# Side-chain swaps in an antibody Fv against the immunity repressor

Target, the immunity repressor: MTDEPRSLQIAQRLRGFLYDEGVPAIRLAQALGLSQSKIARRMTGTVALSIDELDVIADILGIRFEWLVTGNGPRFRPTTQD

Starting Fv, with heavy chain (HC) and light chain (LC) each numbered sequentially: VH: QVQLQHSGGGLEQPGGSLRISCAASGFDIRSSVMSWVRQAPGKGLQWVSTILGFGDRTHYADSVRGRFTVSRDTSKNMVYLQMNSLRVEDTALYYCVKVGLLPGFWGQGTLVTVSS VL: DIQMTQSPATLSVSPGETVTLSCRASQSVDGWLAWYRHKAGQAPMILVSGTSTRASGAPARFSGSGYGTEFTLTITSLQSEDFAVYYCLQDNIQVLTFGQGTKVEVK

A model of the two together, with the target as the first chain:
């Protein structure tokens, strides 16, 4: 295993989350106002997800920003945000 | 907890203007996708408009495009719907909705009545 | 633009019955179809998202299914609170398209 850039680690973590939760990537494209090709390049890590894009992704998926970026801590936001 | 609190509804005449508001708490609208949905008396739910979580991109139903404007003030955590050139058909209970994986956070609604 | 058509428009049934409500899309939906129950005087309640995923807080008697353009909501053993209007929703986040609703009323 080689050391990978943060942006690729984020993309890999996000792809794994979407697969585990059964959420198609088109949902993220819709939330971000991106075409399918643009979201695909972000999902592969060809284009890095921006910080603003990560904010929207975390919000729409109900996941913690810190977990998405670093892999640390709980995956999901607290239930008190219901 | 997520809460959406409406204000600004009321009675207007056709051709008039009204702004309705939705105050969000428990989340930051800066990164959220927010929608307006309405229900006219005796009718079903109808989507009105959406504002995306950044870049202020907006989308409108054909029946309101050019007359209604959705906007937000992130410093106050508020979403607005400016309704101009009101028609009797715009009479409805207007809901503010936080869109997410589940579009499941709805406010209580605010009534807009347009009659002469 | 997607159009969502629900059938029947009205369904008259007795408590305890099992019913199936239908929703048809004018073009293929990528599995992001939701069902709502709307009781007068209350905000709509989400029951199912993603075609078949029961929403948190939704009673177990609700189940969704479908593929392509044809979708159903099944309600087993109707309760008093289930006499309401039901909406299907095609959700592409930017645009929300509701069906016209199915009213479920007591026979």
């Amino acid at each position: 295993m080689t050391d990978e850039p943060r942006s690729l680690q984020i993309a890999q973590r996000l792809r794994g989350f979407l697969y585990d939760e059964g959420v198609p990537a088109i949902r993220l494209a819709q939330a971000l106002g991106l075409s399918q090709s643009k979201i695909a390049r972000r999902m592969t890590g060809t284009v890095a997800l921006s910080i603003d894009e990560l904010d929207v992704i975390a919000d729409i998926l109900g996941i913690r920003f810190e977990w998405l970026v670093t892999g640390n801590g709980p995956r999901f936001r607290p239930t008190t945000q219901d | 907890q997520v809460q959406l609190q409406h204000s600004g509804g009321g009675l207007e005449q056709p051709g008039g203007s009204l702004r309705i508001s939705c105050a969000a708490s428990g989340f930051d609208i800066r990164s959220s996708v927010m929608s307006w949905v309405r229900q006219a008396p005796g009718k079903g739910l109808q989507w009105v408009s959406t504002i995306l979580g950044f870049g202020d991109r907006t989308h409108y139903a054909d029946s309101v495009r050019g007359r209604f404007t959705v906007s937000r003030d992130t410093s106050k955590n508020m979403v607005y719907l400016q309704m101009n050139s009101l028609r009797v058909e715009d009479t409805a209970l207007y809901y503010c909705v936080k869109v997410g994986l589940l579009p499941g956070f709805w406010g209580q609604g605010t009534l807009v009545t347009v009659s002469s | 633009d997607i159009q969502m058509t629900q059938s029947p428009a009205t369904l008259s049934v007795s408590p305890g019955e099992t019913v199936t409500l239908s929703c048809r899309a004018s073009q293929s939906v990528d599995g992001w179809l939701a069902w709502y129950r709307h009781k007068a005087g209350q905000a709509p309640m989400i029951l199912v998202s993603g075609t078949s995923t029961r929403a948190s807080g939704a009673p177990a008697r609700f189940s969704g299914s479908g593929y392509g353009t044809e979708f159903t909501l099944t309600i087993t053993s109707l309760q008093s609170e289930d006499f309401a209007v039901y909406y299907c929703l095609q959700d592409n986040i930017q645009v929300l398209t509701f069906g016209q609703g199915t009213k479920v009323e007591v026979k």

All structures and binding outcomes here are computed predictions, untested by experiment.

1. Swapping HC S31G in CDR-H1 and HC G53D in CDR-H2 is expected to reduce affinity sharply. HC Ser31 originally rests against target Asp55 and Val56, while HC Gly53 grazes Val56. The variant cannot be placed reliably, but lost packing and a new carboxylate near an acidic helix are plausible causes.

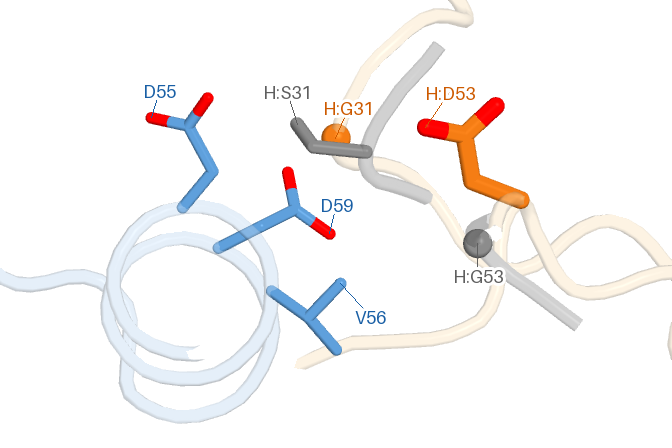
HC S31G and G53D overlaid on the earlier pose, with old side chains gray, new ones orange, and target Asp55, Val56 and Asp59 blue. These views use one predicted model apiece and draw its polar contacts as dashes; only those that persist from model to model count as bonds in the text.

2. With HC S31R and L52M, the Fv is predicted to bind far more weakly. HC Leu52 in CDR-H2 lightly touches target Gln30 through Gly33. Either longer side chain may crowd the interface, though there is no dependable model to confirm this.

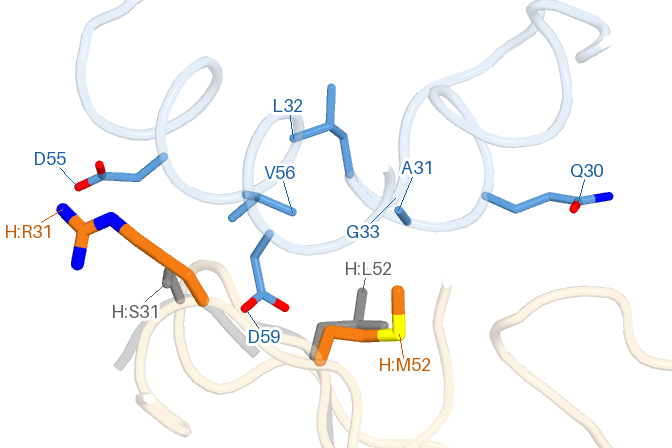
HC S31R and L52M overlaid on the earlier pose, near target Gln30 to Gly33, Asp55 and Val56.

3. The predicted effect of HC G53E with L101D is strongly negative. HC Leu101 in CDR-H3 packs against target Val23, and its backbone hydrogen-bonds to Arg27 and Ile60. The variant's binding mode is uncertain, but both swaps bring charge toward target valines, where shedding water would be costly.

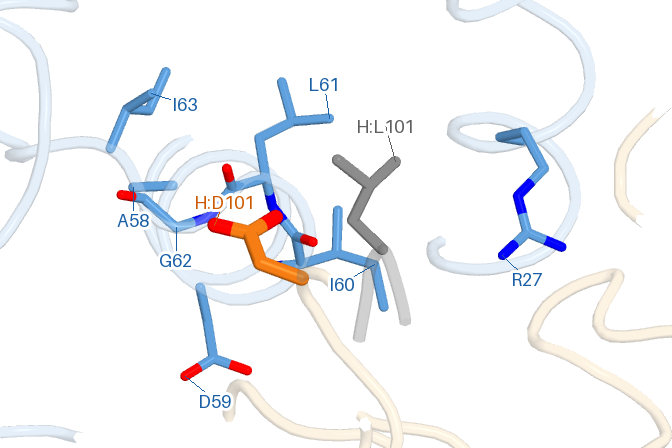
HC L101D overlaid on the earlier pose, near target Arg27, Asp59, Ile60 and Leu61.

4. A variant carrying HC G26D and F54S is expected to be a much weaker binder. HC Gly26 in CDR-H1 has no stable contact, whereas HC Phe54 in CDR-H2 covers target Leu32, Glu53 and Val56. Losing the ring is the likelier cause, although the swaps are not separated and no reliable complex emerges.

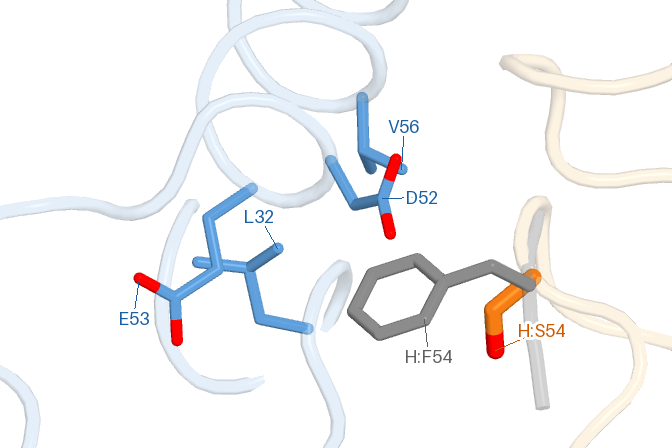
HC F54S overlaid on the earlier pose, near target Leu32, Asp52, Glu53 and Val56.

5. HC G53P alone is expected to enhance affinity greatly, and this variant becomes the current lead. Where glycine only brushes target Val56, proline packs against it. Elsewhere, HC Lys98 gains a hydrogen bond to the target Asp59 backbone, and HC Leu102 meets target Phe17 and Glu21. Proline probably fills a small nonpolar gap and may also stiffen CDR-H2.

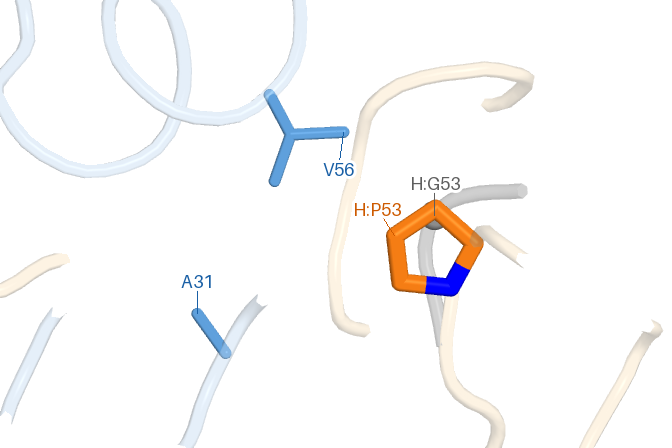
HC G53P with target Ala31 and Val56.

6. Predicted binding is greatly reduced by HC D28T, S32L and K98R. In the current lead, HC Asp28 makes no steady contact, but HC Ser32 (CDR-H1) and Lys98 (CDR-H3) hold target Asp59 through hydrogen bonds and a salt bridge. Leucine lacks the hydroxyl and arginine repositions the charge, which may undo this arrangement; the variant's pose is unresolved.

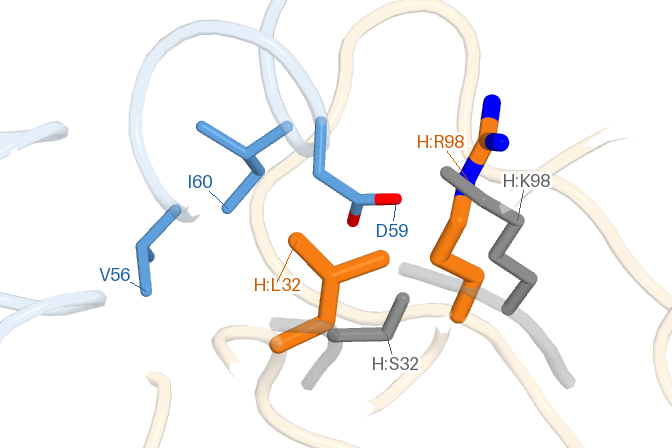
HC K98R and S32L overlaid on the earlier pose, near target Val56, Asp59 and Ile60.

7. Combining HC P53W and V99W with LC N92K has a strongly negative predicted effect. HC Pro53 sits against target Val56, HC Val99 (CDR-H3) skims Ile60, and LC Asn92 (CDR-L3) skims Arg27 and Gln30. Without a trustworthy pose, one can only suspect that the tryptophans are too bulky or that lysine repels target Arg27.

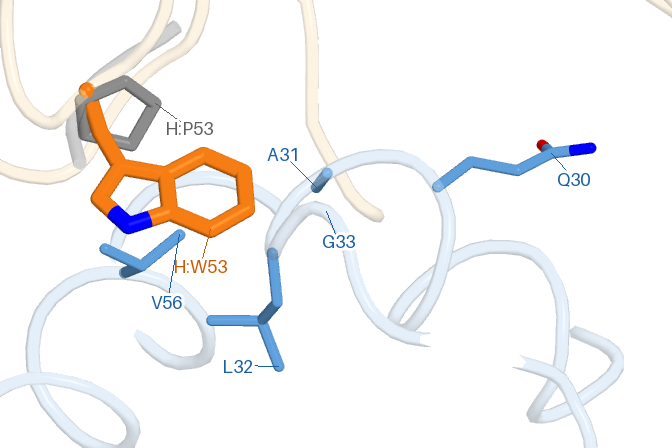
HC P53W overlaid on the earlier pose, near target Gln30 to Gly33 and Val56.

8. The CDR-H1 pair HC S32K and V33S is expected to give a far weaker binder. The swaps remove the hydroxyl that bonds to target Asp59 and the nonpolar group lying on target Ala31. Lysine could in principle pair with Asp59, but no convincing complex supports this.

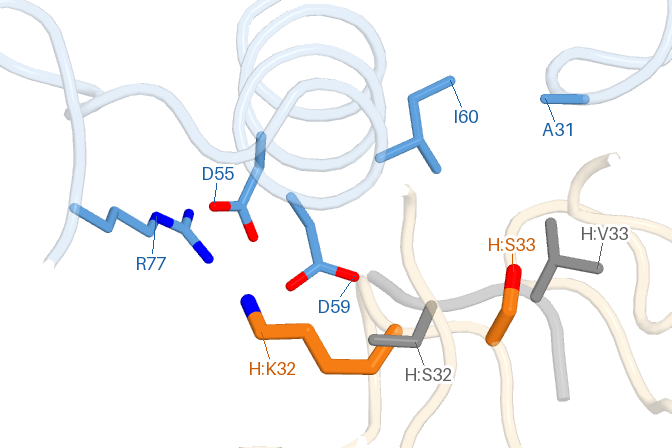
HC S32K and V33S with target Ala31, Asp55, Asp59 and Ile60.

9. HC S31R with LC Q94H is predicted to bind much more weakly. HC Arg31 gains a salt bridge to target Asp55 but gives up serine's packing on Val56. In CDR-L3, LC His94 loses glutamine's hydrogen bond to the target Gln30 backbone. The new ion pair apparently cannot repay these losses.

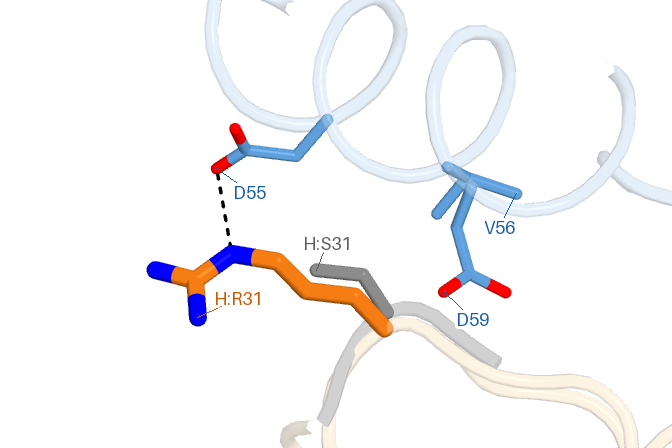
HC S31R with target Asp55, Val56 and Asp59.

10. With HC G100T, HC P103I and LC D91N, predicted binding is improved, and all three swaps enter the current lead. In CDR-H3, HC Thr100 packs on target Ile60, which glycine scarcely reaches, and HC Ile103 makes a new contact with target Thr79. LC Asn91 in CDR-L3 keeps its backbone hydrogen bond to target Arg27, while the salt bridge passes to LC Asp30. HC Leu102 gains target Phe76, though HC Leu101 loses some packing and HC Lys98 a hydrogen bond. Added nonpolar contact may explain the gain, but no single swap can be credited.

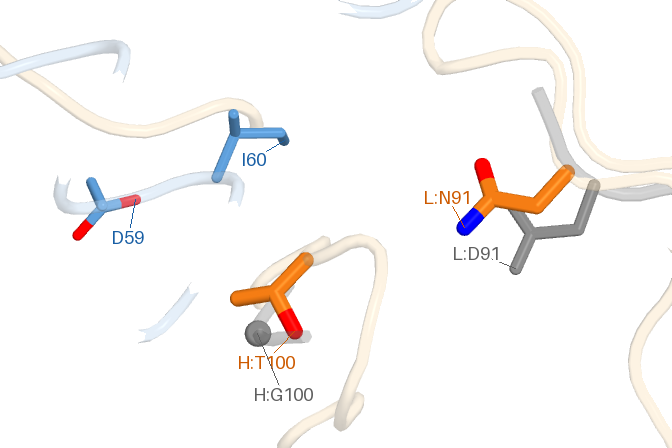
LC D91N and HC G100T near target Asp59 and Ile60, with the old binder overlaid on the new pose.

11. HC R57G, L102Y and I103P leave predicted binding essentially unchanged, so the current lead stays. HC Arg57 in CDR-H2 hydrogen-bonds to the target Gly33 backbone, while HC Leu102 and Ile103 touch target Phe76 and Thr79. None of their replacements holds a steady contact. New packing of HC Leu101 on target Val23 and Leu61 may compensate.

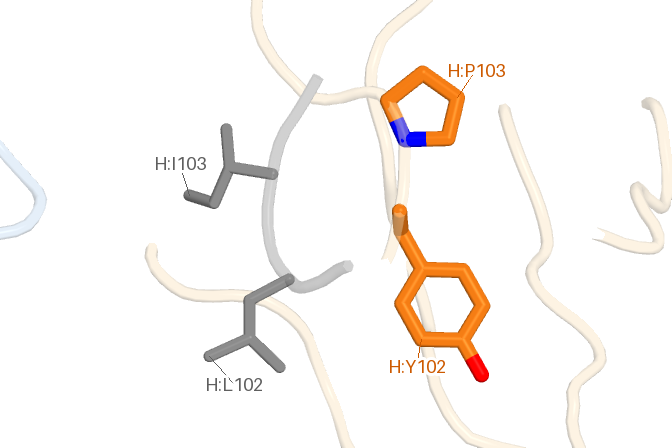
HC L102Y and I103P, with the old binder overlaid on the new pose and no target residue near enough to draw.

12. Together, HC I103F and LC I93A are expected to reduce affinity. HC Phe103 still lies on target Thr79. LC Ile93 in CDR-L3 spans target Arg27, Gln30, Ala31 and Ile60, whereas alanine reaches only Gln30 and Ala31, and the LC Asp30 salt bridge also disappears. The shortened side chain, no longer bridging two helices, is the more probable cause.

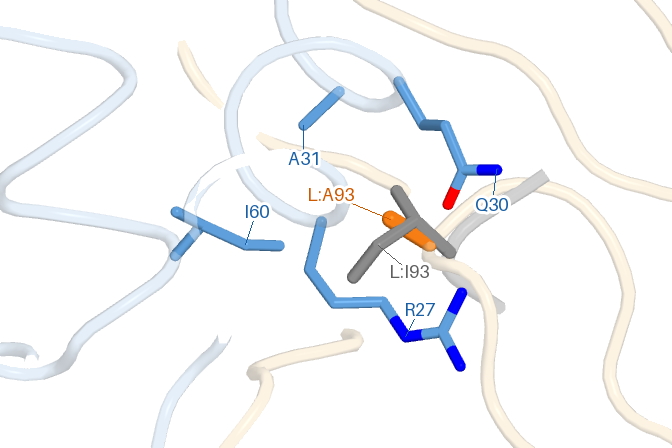
LC I93A with target Arg27, Gln30, Ala31 and Ile60.

13. The variant with HC I103D and LC N91L is predicted to bind more weakly. HC Asp103 retains little of isoleucine's contact with target Thr79, and HC Val33 and Leu102 lose target Ala31 and Phe76, respectively. LC Leu91 preserves the backbone bond to target Arg27, so diminished packing seems the better explanation.

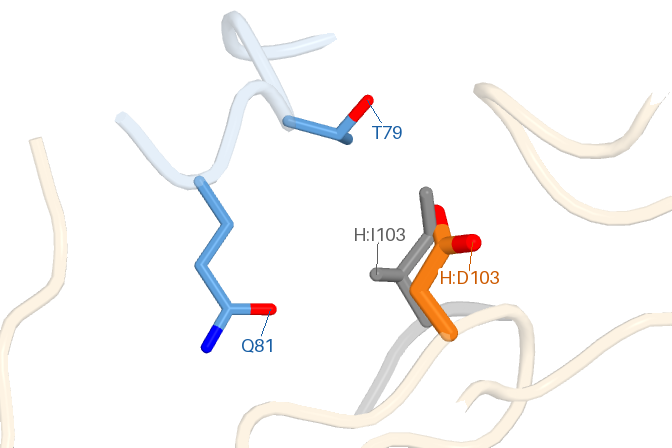
HC I103D with target Thr79 and Gln81.

14. For LC D30T with N91G, the predicted effect is strongly negative. LC Asp30 in CDR-L1 touches target Pro24 and pairs with Arg27, whereas threonine merely grazes Arg27. LC Gly91 keeps the backbone bond, but LC Trp32 loses target Gly22. Removing the arginine's charge partner probably matters, and glycine may also loosen CDR-L3.

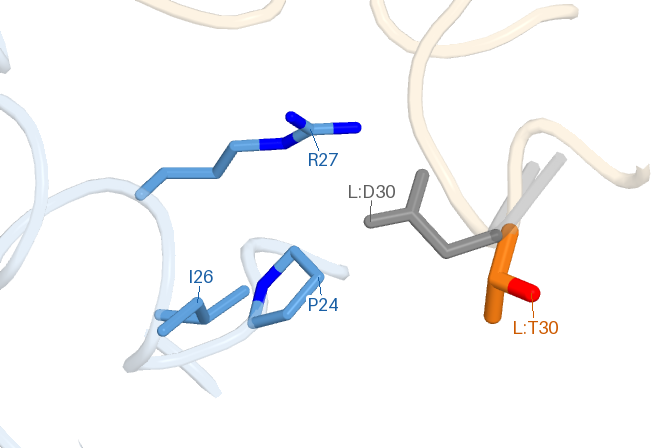
LC D30T with target Pro24, Ile26 and Arg27.

15. LC N92D is predicted to be roughly neutral and is not carried forward. Aspartate turns a glancing contact with target Arg27 into a salt bridge, while HC Leu102 loses target Phe76. The changes may cancel, or an arginine already paired with LC Asp30 may gain little from another carboxylate.

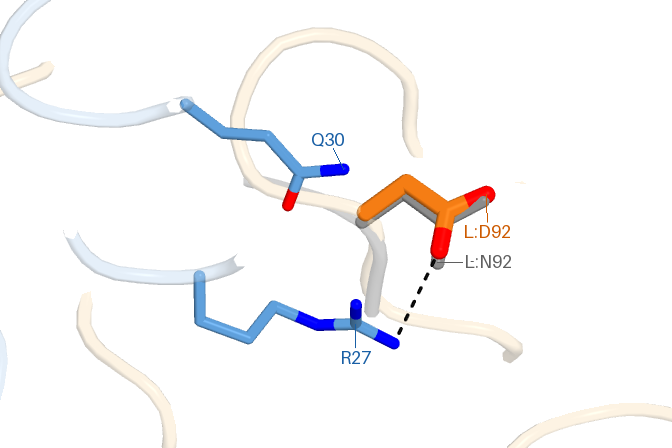
LC N92D with target Arg27 and Gln30.

16. With HC L102Y and G104L in CDR-H3, the Fv is expected to be a stronger binder and becomes the current lead. HC Tyr102 keeps leucine's contact with target Phe76, adds Leu61 and hydrogen-bonds to Glu21, suiting a nonpolar patch with an acidic edge. LC Trp32 gains a hydrogen bond to the target Gly22 backbone, while HC Ile103 leaves target Thr79. HC position 104 has no steady contact before or after. Since Tyr102 makes none in variant 11, its fit probably depends on its neighbours, possibly including HC Leu104.

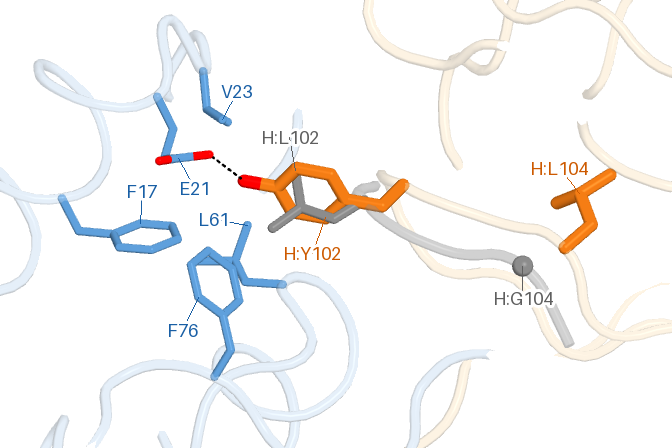
HC L102Y and G104L with target Phe17, Glu21, Val23, Leu61 and Phe76.

Variant 16 is the best overall and is predicted to bind far more tightly than the starting Fv. It carries HC G53P, G100T, L102Y, P103I and G104L, plus LC D91N, and its interface is modelled with confidence.

Final sequence: VH: QVQLQHSGGGLEQPGGSLRISCAASGFDIRSSVMSWVRQAPGKGLQWVSTILPFGDRTHYADSVRGRFTVSRDTSKNMVYLQMNSLRVEDTALYYCVKVTLYILFWGQGTLVTVSS VL: DIQMTQSPATLSVSPGETVTLSCRASQSVDGWLAWYRHKAGQAPMILVSGTSTRASGAPARFSGSGYGTEFTLTITSLQSEDFAVYYCLQNNIQVLTFGQGTKVEVK

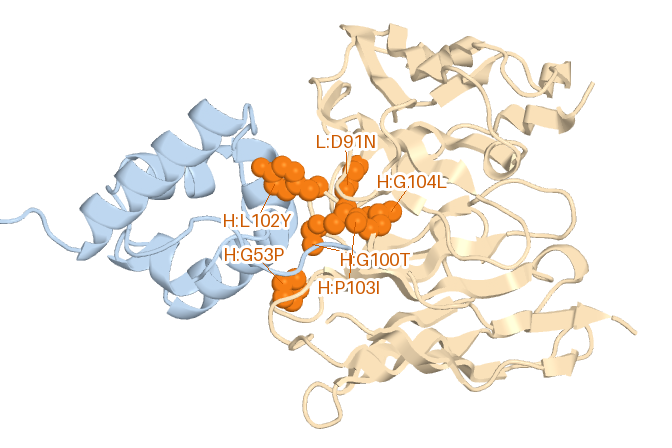
The final complex, with the target pale blue, the binder pale orange and side chains that differ from the start as orange spheres.

The predictions favor close packing around target Val56 and Ile60: proline at HC 53, the only swap shown to help by itself, along with an aromatic ring at HC 54 and branched side chains at HC 100 and LC 93. In CDR-H3, they favor leucine at HC 101 against target Val23 and, given suitable neighbours, tyrosine at HC 102 between target Glu21, Leu61 and Phe76. The favored polar partners are HC Ser32 and Lys98 for target Asp59, a light-chain carboxylate for target Arg27, and LC Gln94 for the target Gln30 backbone.

The predictions disfavor charge or great bulk at HC 53, acids at HC 101 or 103, replacing HC Ser31 or Ser32, and trimming HC Phe54 or LC Ile93, although each warning rests on combined swaps. An extra salt bridge is no assurance of better predicted binding, particularly when existing contacts are lost along the way.